# Minibinder substitutions against an Actinomycetes STAS domain protein

The target is a STAS domain-containing protein from Actinomycetes, and the sequence used here may be a single domain of it.

Target sequence: MSLTWTTPQPGVARVHVAGDLDYDSADALTSGVDDRVRIGDLRELRVDCSDLAYCDSYGLSSLLMVRRRTASAGVPMHLDNRGPGLERLLRVTKTLDHLTGGTAGVREEQFDS

The site is a mostly helical surface that mixes hydrophobic, small polar and charged side chains. A 75-residue minibinder meets it mainly through its first and third helices.

Starting binder: SLELLRYQAEFELALLYGEGIDDEELEEMGKEAARLFKERGEPKGLRWLIRQLRKDVKNDPEKKRILEEVEKELN

Predicted starting complex, target first:
């Protein structure tokens, strides 16, 4: 498992989560976010899920904690490039809306109604 | 397992966001999750979560008490 932090734009932090989001990476993810929020320059967090292969209970909890920590600091968070496995996990656990901010009409396909 | 994840996620969401649940119901959810994690031989996963959640609810005495009771259930 590896976490790679990049700055695609000023004030935007991107963390690329590769492999399994589990006990070892969960703690590092929450700590890395806490450090960046404390610096005070963070305006947006993007979690890149394109290479996330597996997510267990530690992983899910770390995502929820990161979402809460960034929300408390007024920093929007996005879960980019979610694969079908992660998407299904978030829907089955009813955590998708909480992790994506419950934003209607911006990121969701709002059509028909 | 998926079952552990569902119990954990349900408790965590209720604790952090408070969607339509009172404190007694929240405590029972947490204890039920703790019993399941303990039965499955995985108490360290929920114990780790409790440590993280204490930081987020430090200004809420009822939720702090609930986390203490859930931790006791794990031990």
């Amino acid at each position: 498992m590896s976490l790679t932090w990049t700055t695609p734009q000023p004030g935007v932090a991107r963390v690329h989560v590769a492999g399994d989001l589990d006990y070892d990476s969960a703690d590092a993810l929450t700590s890395g976010v806490d450090d960046r929020v404390r610096i005070g320059d963070l305006r947006e967090l993007r979690v890149d899920c394109s290479d996330l292969a597996y997510c267990d209970s530690y992983g899910l909890s770390s995502l929820l904690m990161v979402r809460r920590r960034t929300a408390s600091a007024g920093v929007p968070m996005h879960l980019d490039n979610r694969g079908p496995g992660l998407e299904r996990l978030l829907r089955v656990t009813k955590t998708l809306d909480h992790l994506t901010g419950g934003t209607a009409g911006v990121r969701e396909e709002q059509f028909d109604s | 397992s998926l079952e552990l994840l569902r119990y954990q996620a349900e408790f965590e969401l209720a604790l952090l966001y408070g969607e339509g649940i009172d404190d007694e119901e929240l405590e029972e959810m947490g204890k039920e999750a703790a019993r399941l994690f303990k039965e499955r031989g995985e108490p360290k996963g929920l114990r780790w979560l409790i440590r993280q959640l204490r930081k987020d609810v430090k200004n809420d005495p009822e939720k702090k008490r609930i986390l203490e009771e859930v931790e006791k259930e794990l031990n």

All structures and binding effects described here are computed, and none has been measured. Each mutant is built from and compared with the parent sequence, meaning the best design up to that point. Substitutions always refer to the binder.

## L13I

The L13I mutant's predicted binding parallels that of the parent sequence. Both side chains pack from helix 1 against target T95 and H98, so this spot appears to accept either shape of aliphatic residue. The parent is unchanged.

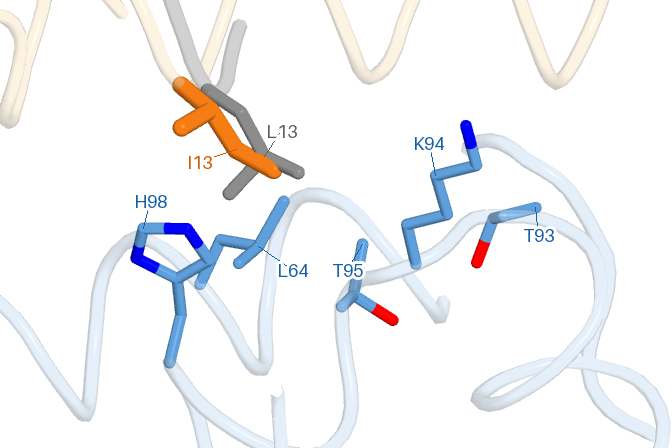
L13I near target T95 and H98, with the old side chain in gray, the new one in orange and target residues in blue. These views use one predicted model apiece and draw its polar contacts as dashes; some don't hold up in repeat predictions, and the text doesn't count them.

## Q8S and W48R

This mutant is predicted to bind more weakly than the parent. Q8 on helix 1 hydrogen bonds to target S57 and S61, while W48 on helix 3 lies against target Y23, A26, Y58 and S61. The mutant cannot be placed reliably, so its contacts are unknown. Shortening a polar side chain and removing an aromatic ring could each contribute.

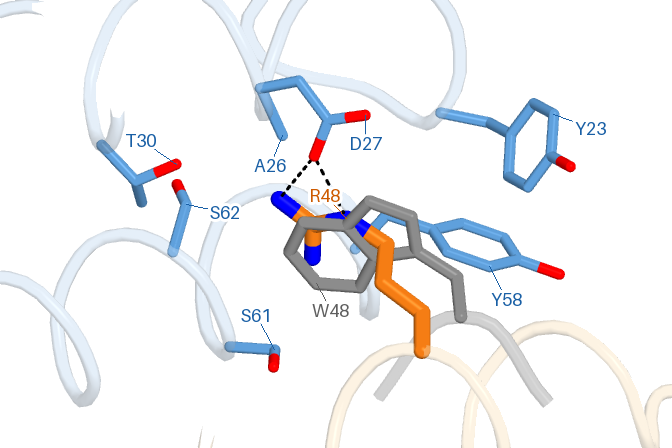
W48R near target Y23, A26, Y58 and S61.

## E12H

Here E12H keeps predicted binding steady. Histidine retains the helix 1 packing on target S61 and L64 but drops the hydrogen bond to S61, suggesting that filling this space matters more than that bond. E12 stays.

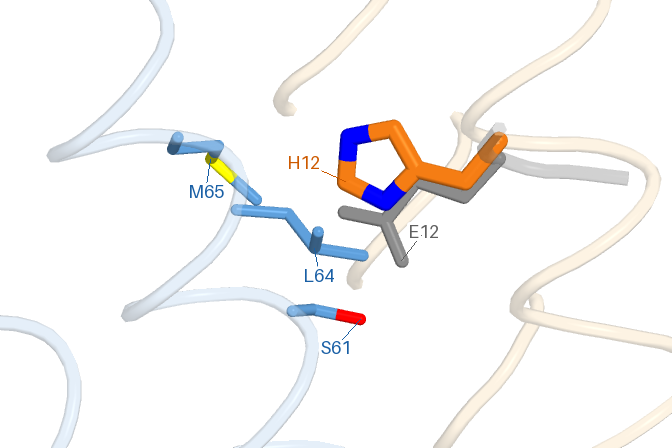
E12H beside target S61 and L64.

## L49A and D56E

The computed outcome for these helix 3 substitutions, relative to the parent, is a large gain. Binder D56 forms a salt bridge with target R69 and a backbone hydrogen bond with R68. The longer glutamate gives up that hydrogen bond but pairs with both arginines and packs on target M65. Position 49 only grazes target S61 as either leucine or alanine.

Elsewhere, binder L2, L5 and F37 gain contacts with target L89, L60 and S57, respectively. Better charge pairing is a plausible cause of the gain, though the smaller alanine may also help the binder settle. Both substitutions enter the parent sequence.

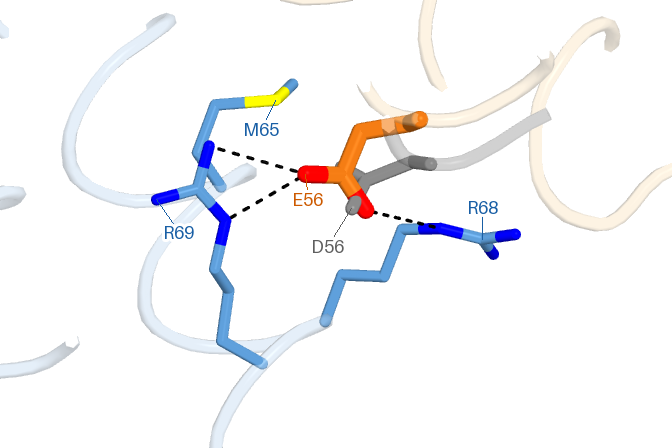
D56E beside target M65, R68 and R69.

## A9S and E12D

The A9S/E12D mutant falls far short of the parent in predicted binding. On helix 1, serine adds a hydrogen bond to the backbone of target T93. The shorter aspartate still touches target L64 but loses both its packing and its hydrogen bond with S61. Since histidine is tolerated at position 12, lost reach is a likelier problem than the lost bond, although A9S may share the blame.

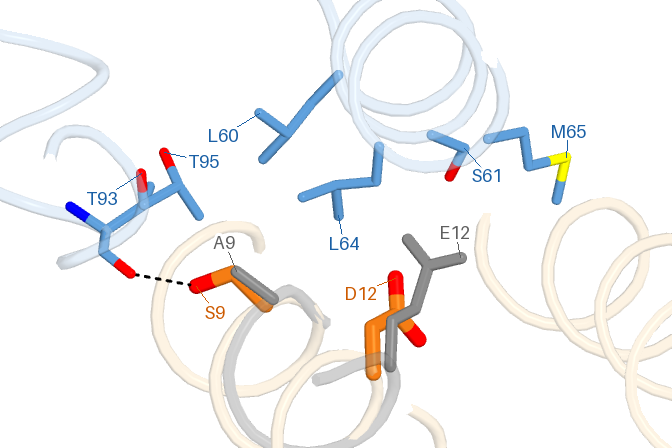
A9S and E12D near target S61, L64 and T93.

## Q8D and G45S

Against the parent, this mutant is expected to bind less tightly. Aspartate loses the hydrogen bond from Q8 to the target S57 backbone and hardly reaches the surface, and binder L5 loses target L60 and L89. Serine at position 45 on helix 3 adds packing on target Y58, which seemingly does not compensate.

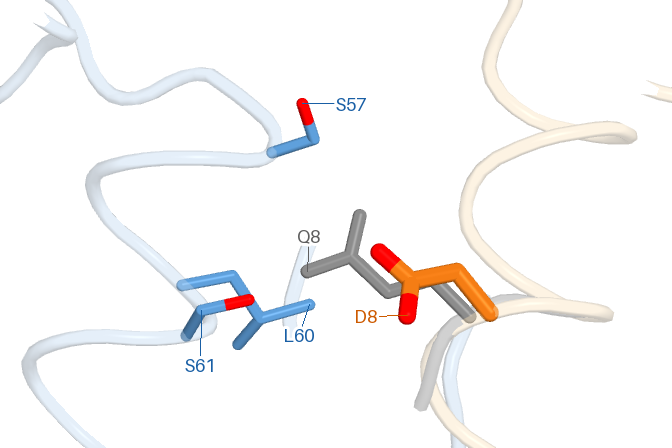
Q8D near target S57, L60 and S61.

## E56Y

Here E56Y sharply lowers predicted binding. Tyrosine still packs on target M65 and R68 but cannot form the salt bridges to R68 and R69. As a lone substitution, it is good evidence that this basic patch favors a negative charge over bulk.

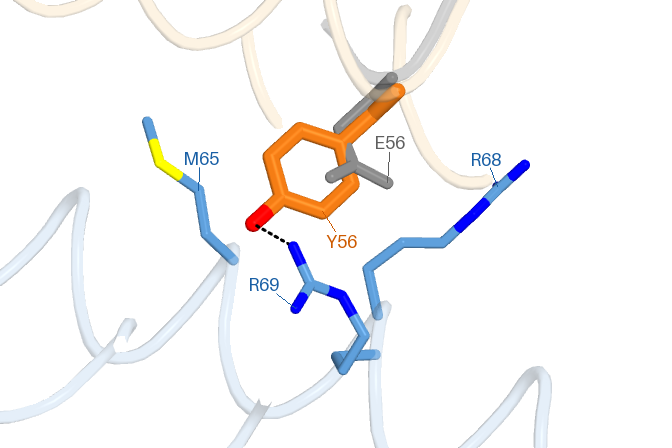
E56Y beside target M65, R68 and R69.

## L13M and A49T

The predicted result for L13M with A49T is a large loss. Methionine touches target T95 as well as H98, and threonine gains a hydrogen bond and packing with target S61. These additions do not explain the result. Binder L5 loses target L60 and binder W48 loses target S62, so extra bulk at position 49 may shift the fit, but the pair cannot be separated.

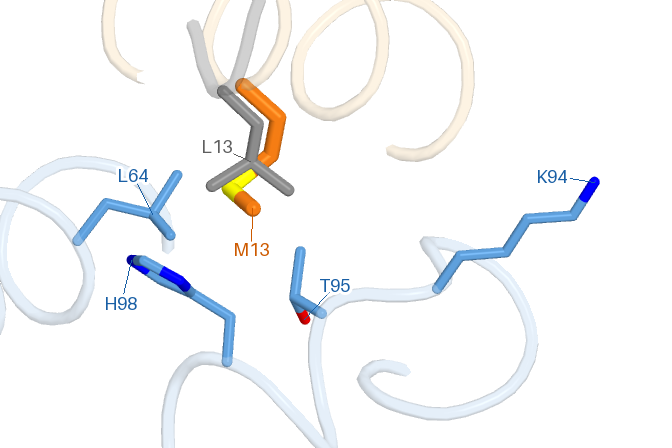
L13M near target T95 and H98.

## R6A and A49L

This mutant's modelled binding greatly underperforms the parent's. Alanine removes most of the helix 1 packing of R6 on target V92 and T93, while the restored leucine remains only marginally in contact with target S61. The L2, L5 and F37 contacts that arrived with L49A and D56E disappear. This fits a preference for a small residue at position 49, without excluding a cost from R6A.

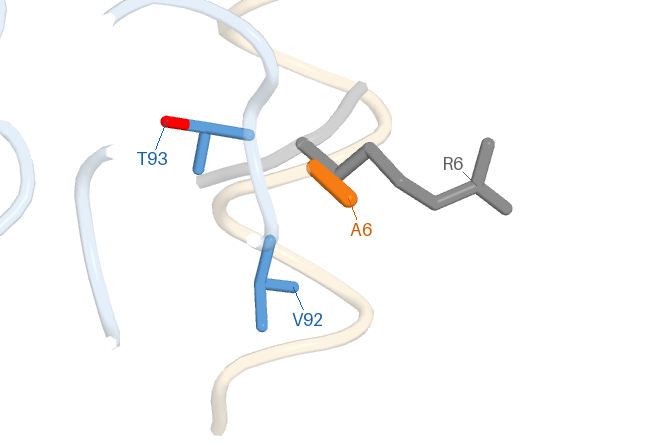
R6A near target V92 and T93.

## E24K

For E24K versus the parent, predicted binding is about the same. Position 24 on helix 2 has no lasting contact with the target as either residue, which probably explains why the charge reversal makes little difference. It is not carried forward.

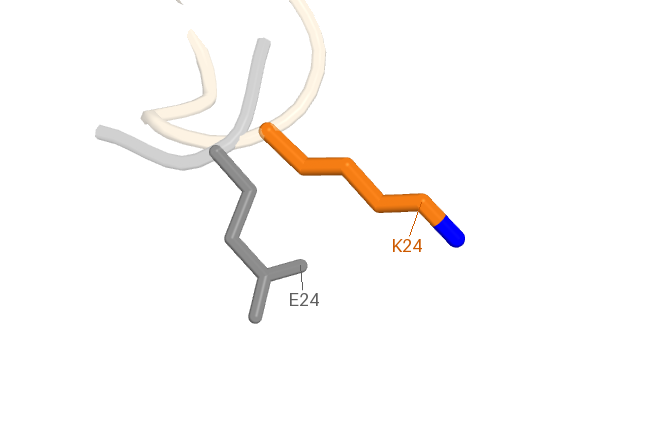
E24K, with no target residue close enough to be drawn.

## R6T and K44Y

Here R6T and K44Y together raise predicted binding. Threonine gives up most of the arginine's packing on target V92 and T93. On helix 3, a faint contact with target Y58 becomes a hydrogen bond made through the backbone of position 44. That bond may help, as may removing positive charge from near target K94, but neither effect is isolated. Both substitutions join the parent sequence.

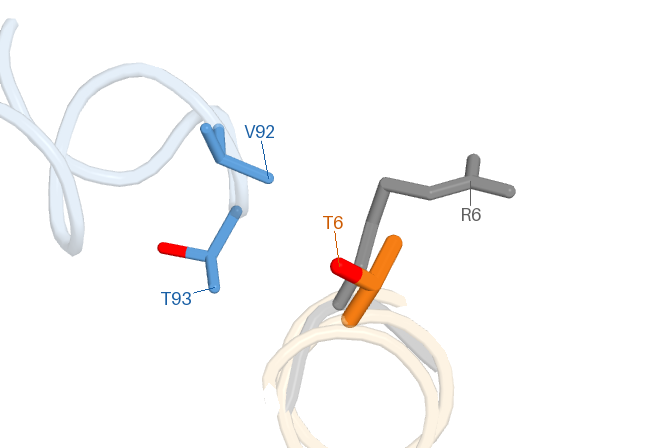
R6T near target V92 and T93.

## Q8N and L46I

The computed outcome for this pair is a steep loss against the parent. Asparagine keeps the amide of Q8 on a shorter side chain, and it hydrogen bonds to target S61 instead of the S57 backbone. Isoleucine on helix 3 loses an already slight contact with target S57. Reduced reach at position 8 is the likelier cause, though L46I could disturb the binder's own packing.

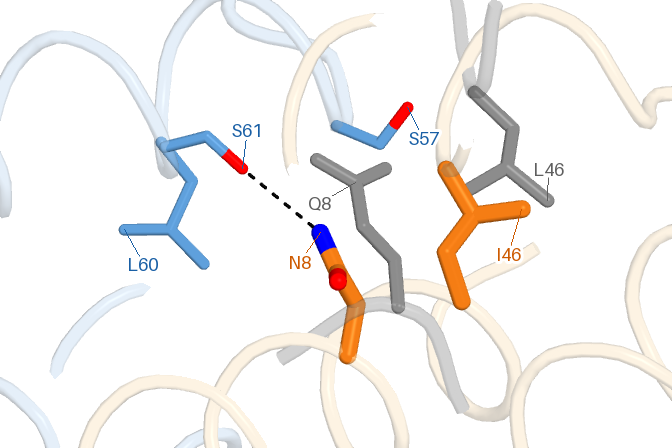
Q8N and L46I near target S57, L60 and S61.

## W48Y

The W48Y mutant outperforms the parent in predicted binding. Tyrosine keeps the aromatic packing on target A26, D27, Y58 and S61, loses S62, and adds a hydrogen bond to D27. A ring tipped with a hydroxyl appears well suited to this partly polar patch. W48Y is carried forward.

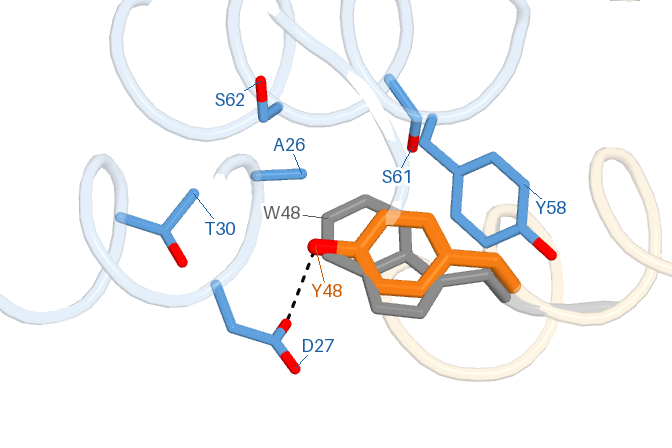
W48Y among target A26, D27, Y58, S61 and S62.

## Q8T

Compared with the parent, Q8T is predicted to bind much more weakly. The short, branched threonine loses the hydrogen bond and packing with target S57 and just brushes S61. Binder L5 also loses target L60 and L89. This substitution isolates position 8 and, in line with the serine, aspartate and asparagine mutants, suggests that glutamine's length helps seat helix 1.

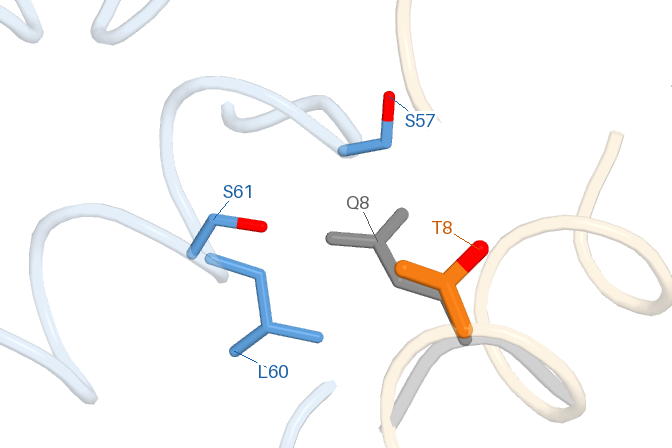
Q8T near target S57, L60 and S61.

## T6R and Y48E

Here T6R with Y48E greatly lowers modelled binding. The restored arginine packs on target T93 but brings a like charge close to target K94. Glutamate keeps only the Y58 contact of the tyrosine, losing target A26, S61 and D27, an acid that would tend to repel it. Both substitutions plausibly contribute.

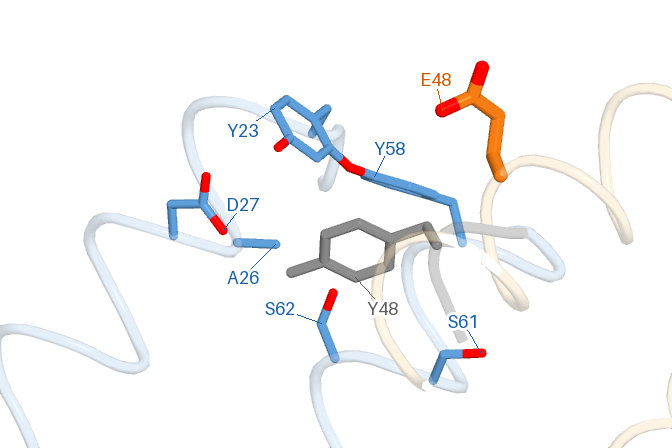
Y48E near target A26, D27, Y58 and S61.

## L2Y and Y17Q

The predicted outcome for these helix 1 substitutions is a loss. Tyrosine at position 2 keeps the packing on target L89 and V92 and adds R88. Glutamine at position 17 trades ring packing on target R68 and H98 for a hydrogen bond to H98. The missing ring may be the greater cost, but neither substitution is tested alone.

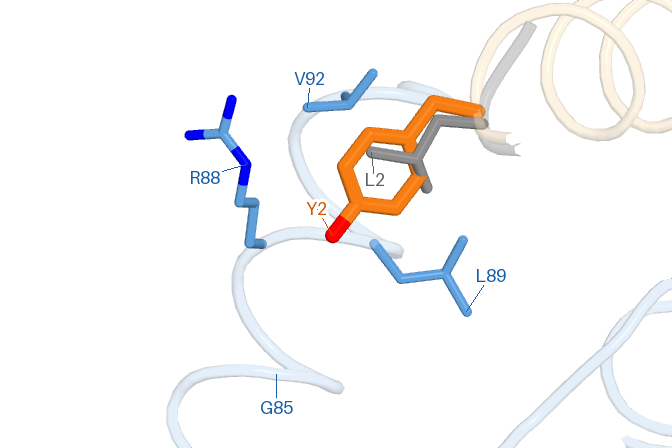
L2Y beside target R88, L89 and V92.

## L2M and Y44K

This mutant's predicted binding matches the parent's. Methionine covers target L89 and V92 as leucine does. Position 44 only skims target Y58 in this parent, and the same holds for lysine. Y44 therefore looks dispensable, unless L2M offsets its removal. The parent is unchanged.

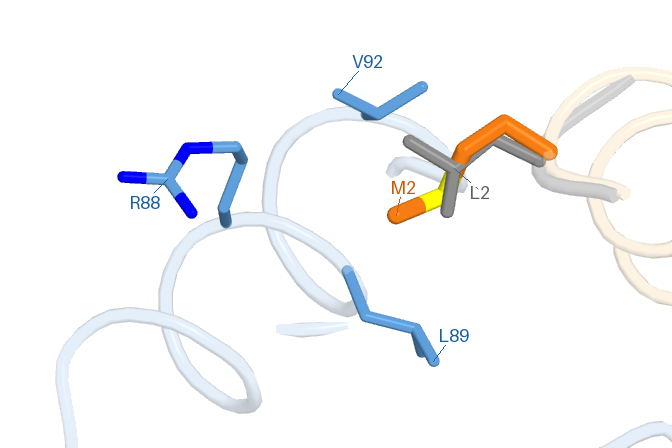
L2M near target L89 and V92.

## The resulting design

The best design overall carries R6T, K44Y, W48Y, L49A and D56E. It is predicted to bind far better than the starting binder, and its interface is modelled with confidence.

Final binder: SLELLTYQAEFELALLYGEGIDDEELEEMGKEAARLFKERGEPYGLRYAIRQLRKEVKNDPEKKRILEEVEKELN

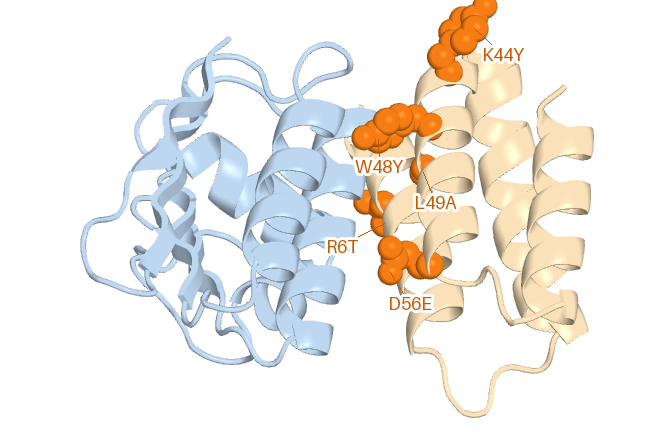
The final complex, with the target in pale blue, the binder in pale orange and side chains that differ from the start as orange spheres.

## What the target favors

On helix 3, the predictions favor glutamate at binder position 56, pairing with target R68 and R69, and tyrosine at 48, packing on target Y58 and hydrogen bonding to D27. In the final model, binder R51 also forms a salt bridge with target D27, and binder Q52 rests on target M65. Alanine appears preferable at 49, though it is never tested alone.

On helix 1, they favor glutamine at 8 to reach the target S57 backbone, and glutamate or histidine at 12 to cover target S61 and L64. Hydrophobic residues at 2 and 5 cover target L60, L89 and V92, while binder L13, L16 and Y17 lie along target H98 and R68.

The predictions most clearly argue against shortening Q8 or removing the charge at 56. Paired substitutions also caution against a short residue at 12, a charged one at 48, bulk at 49, loss of the ring at 17, and arginine at 6 near target K94.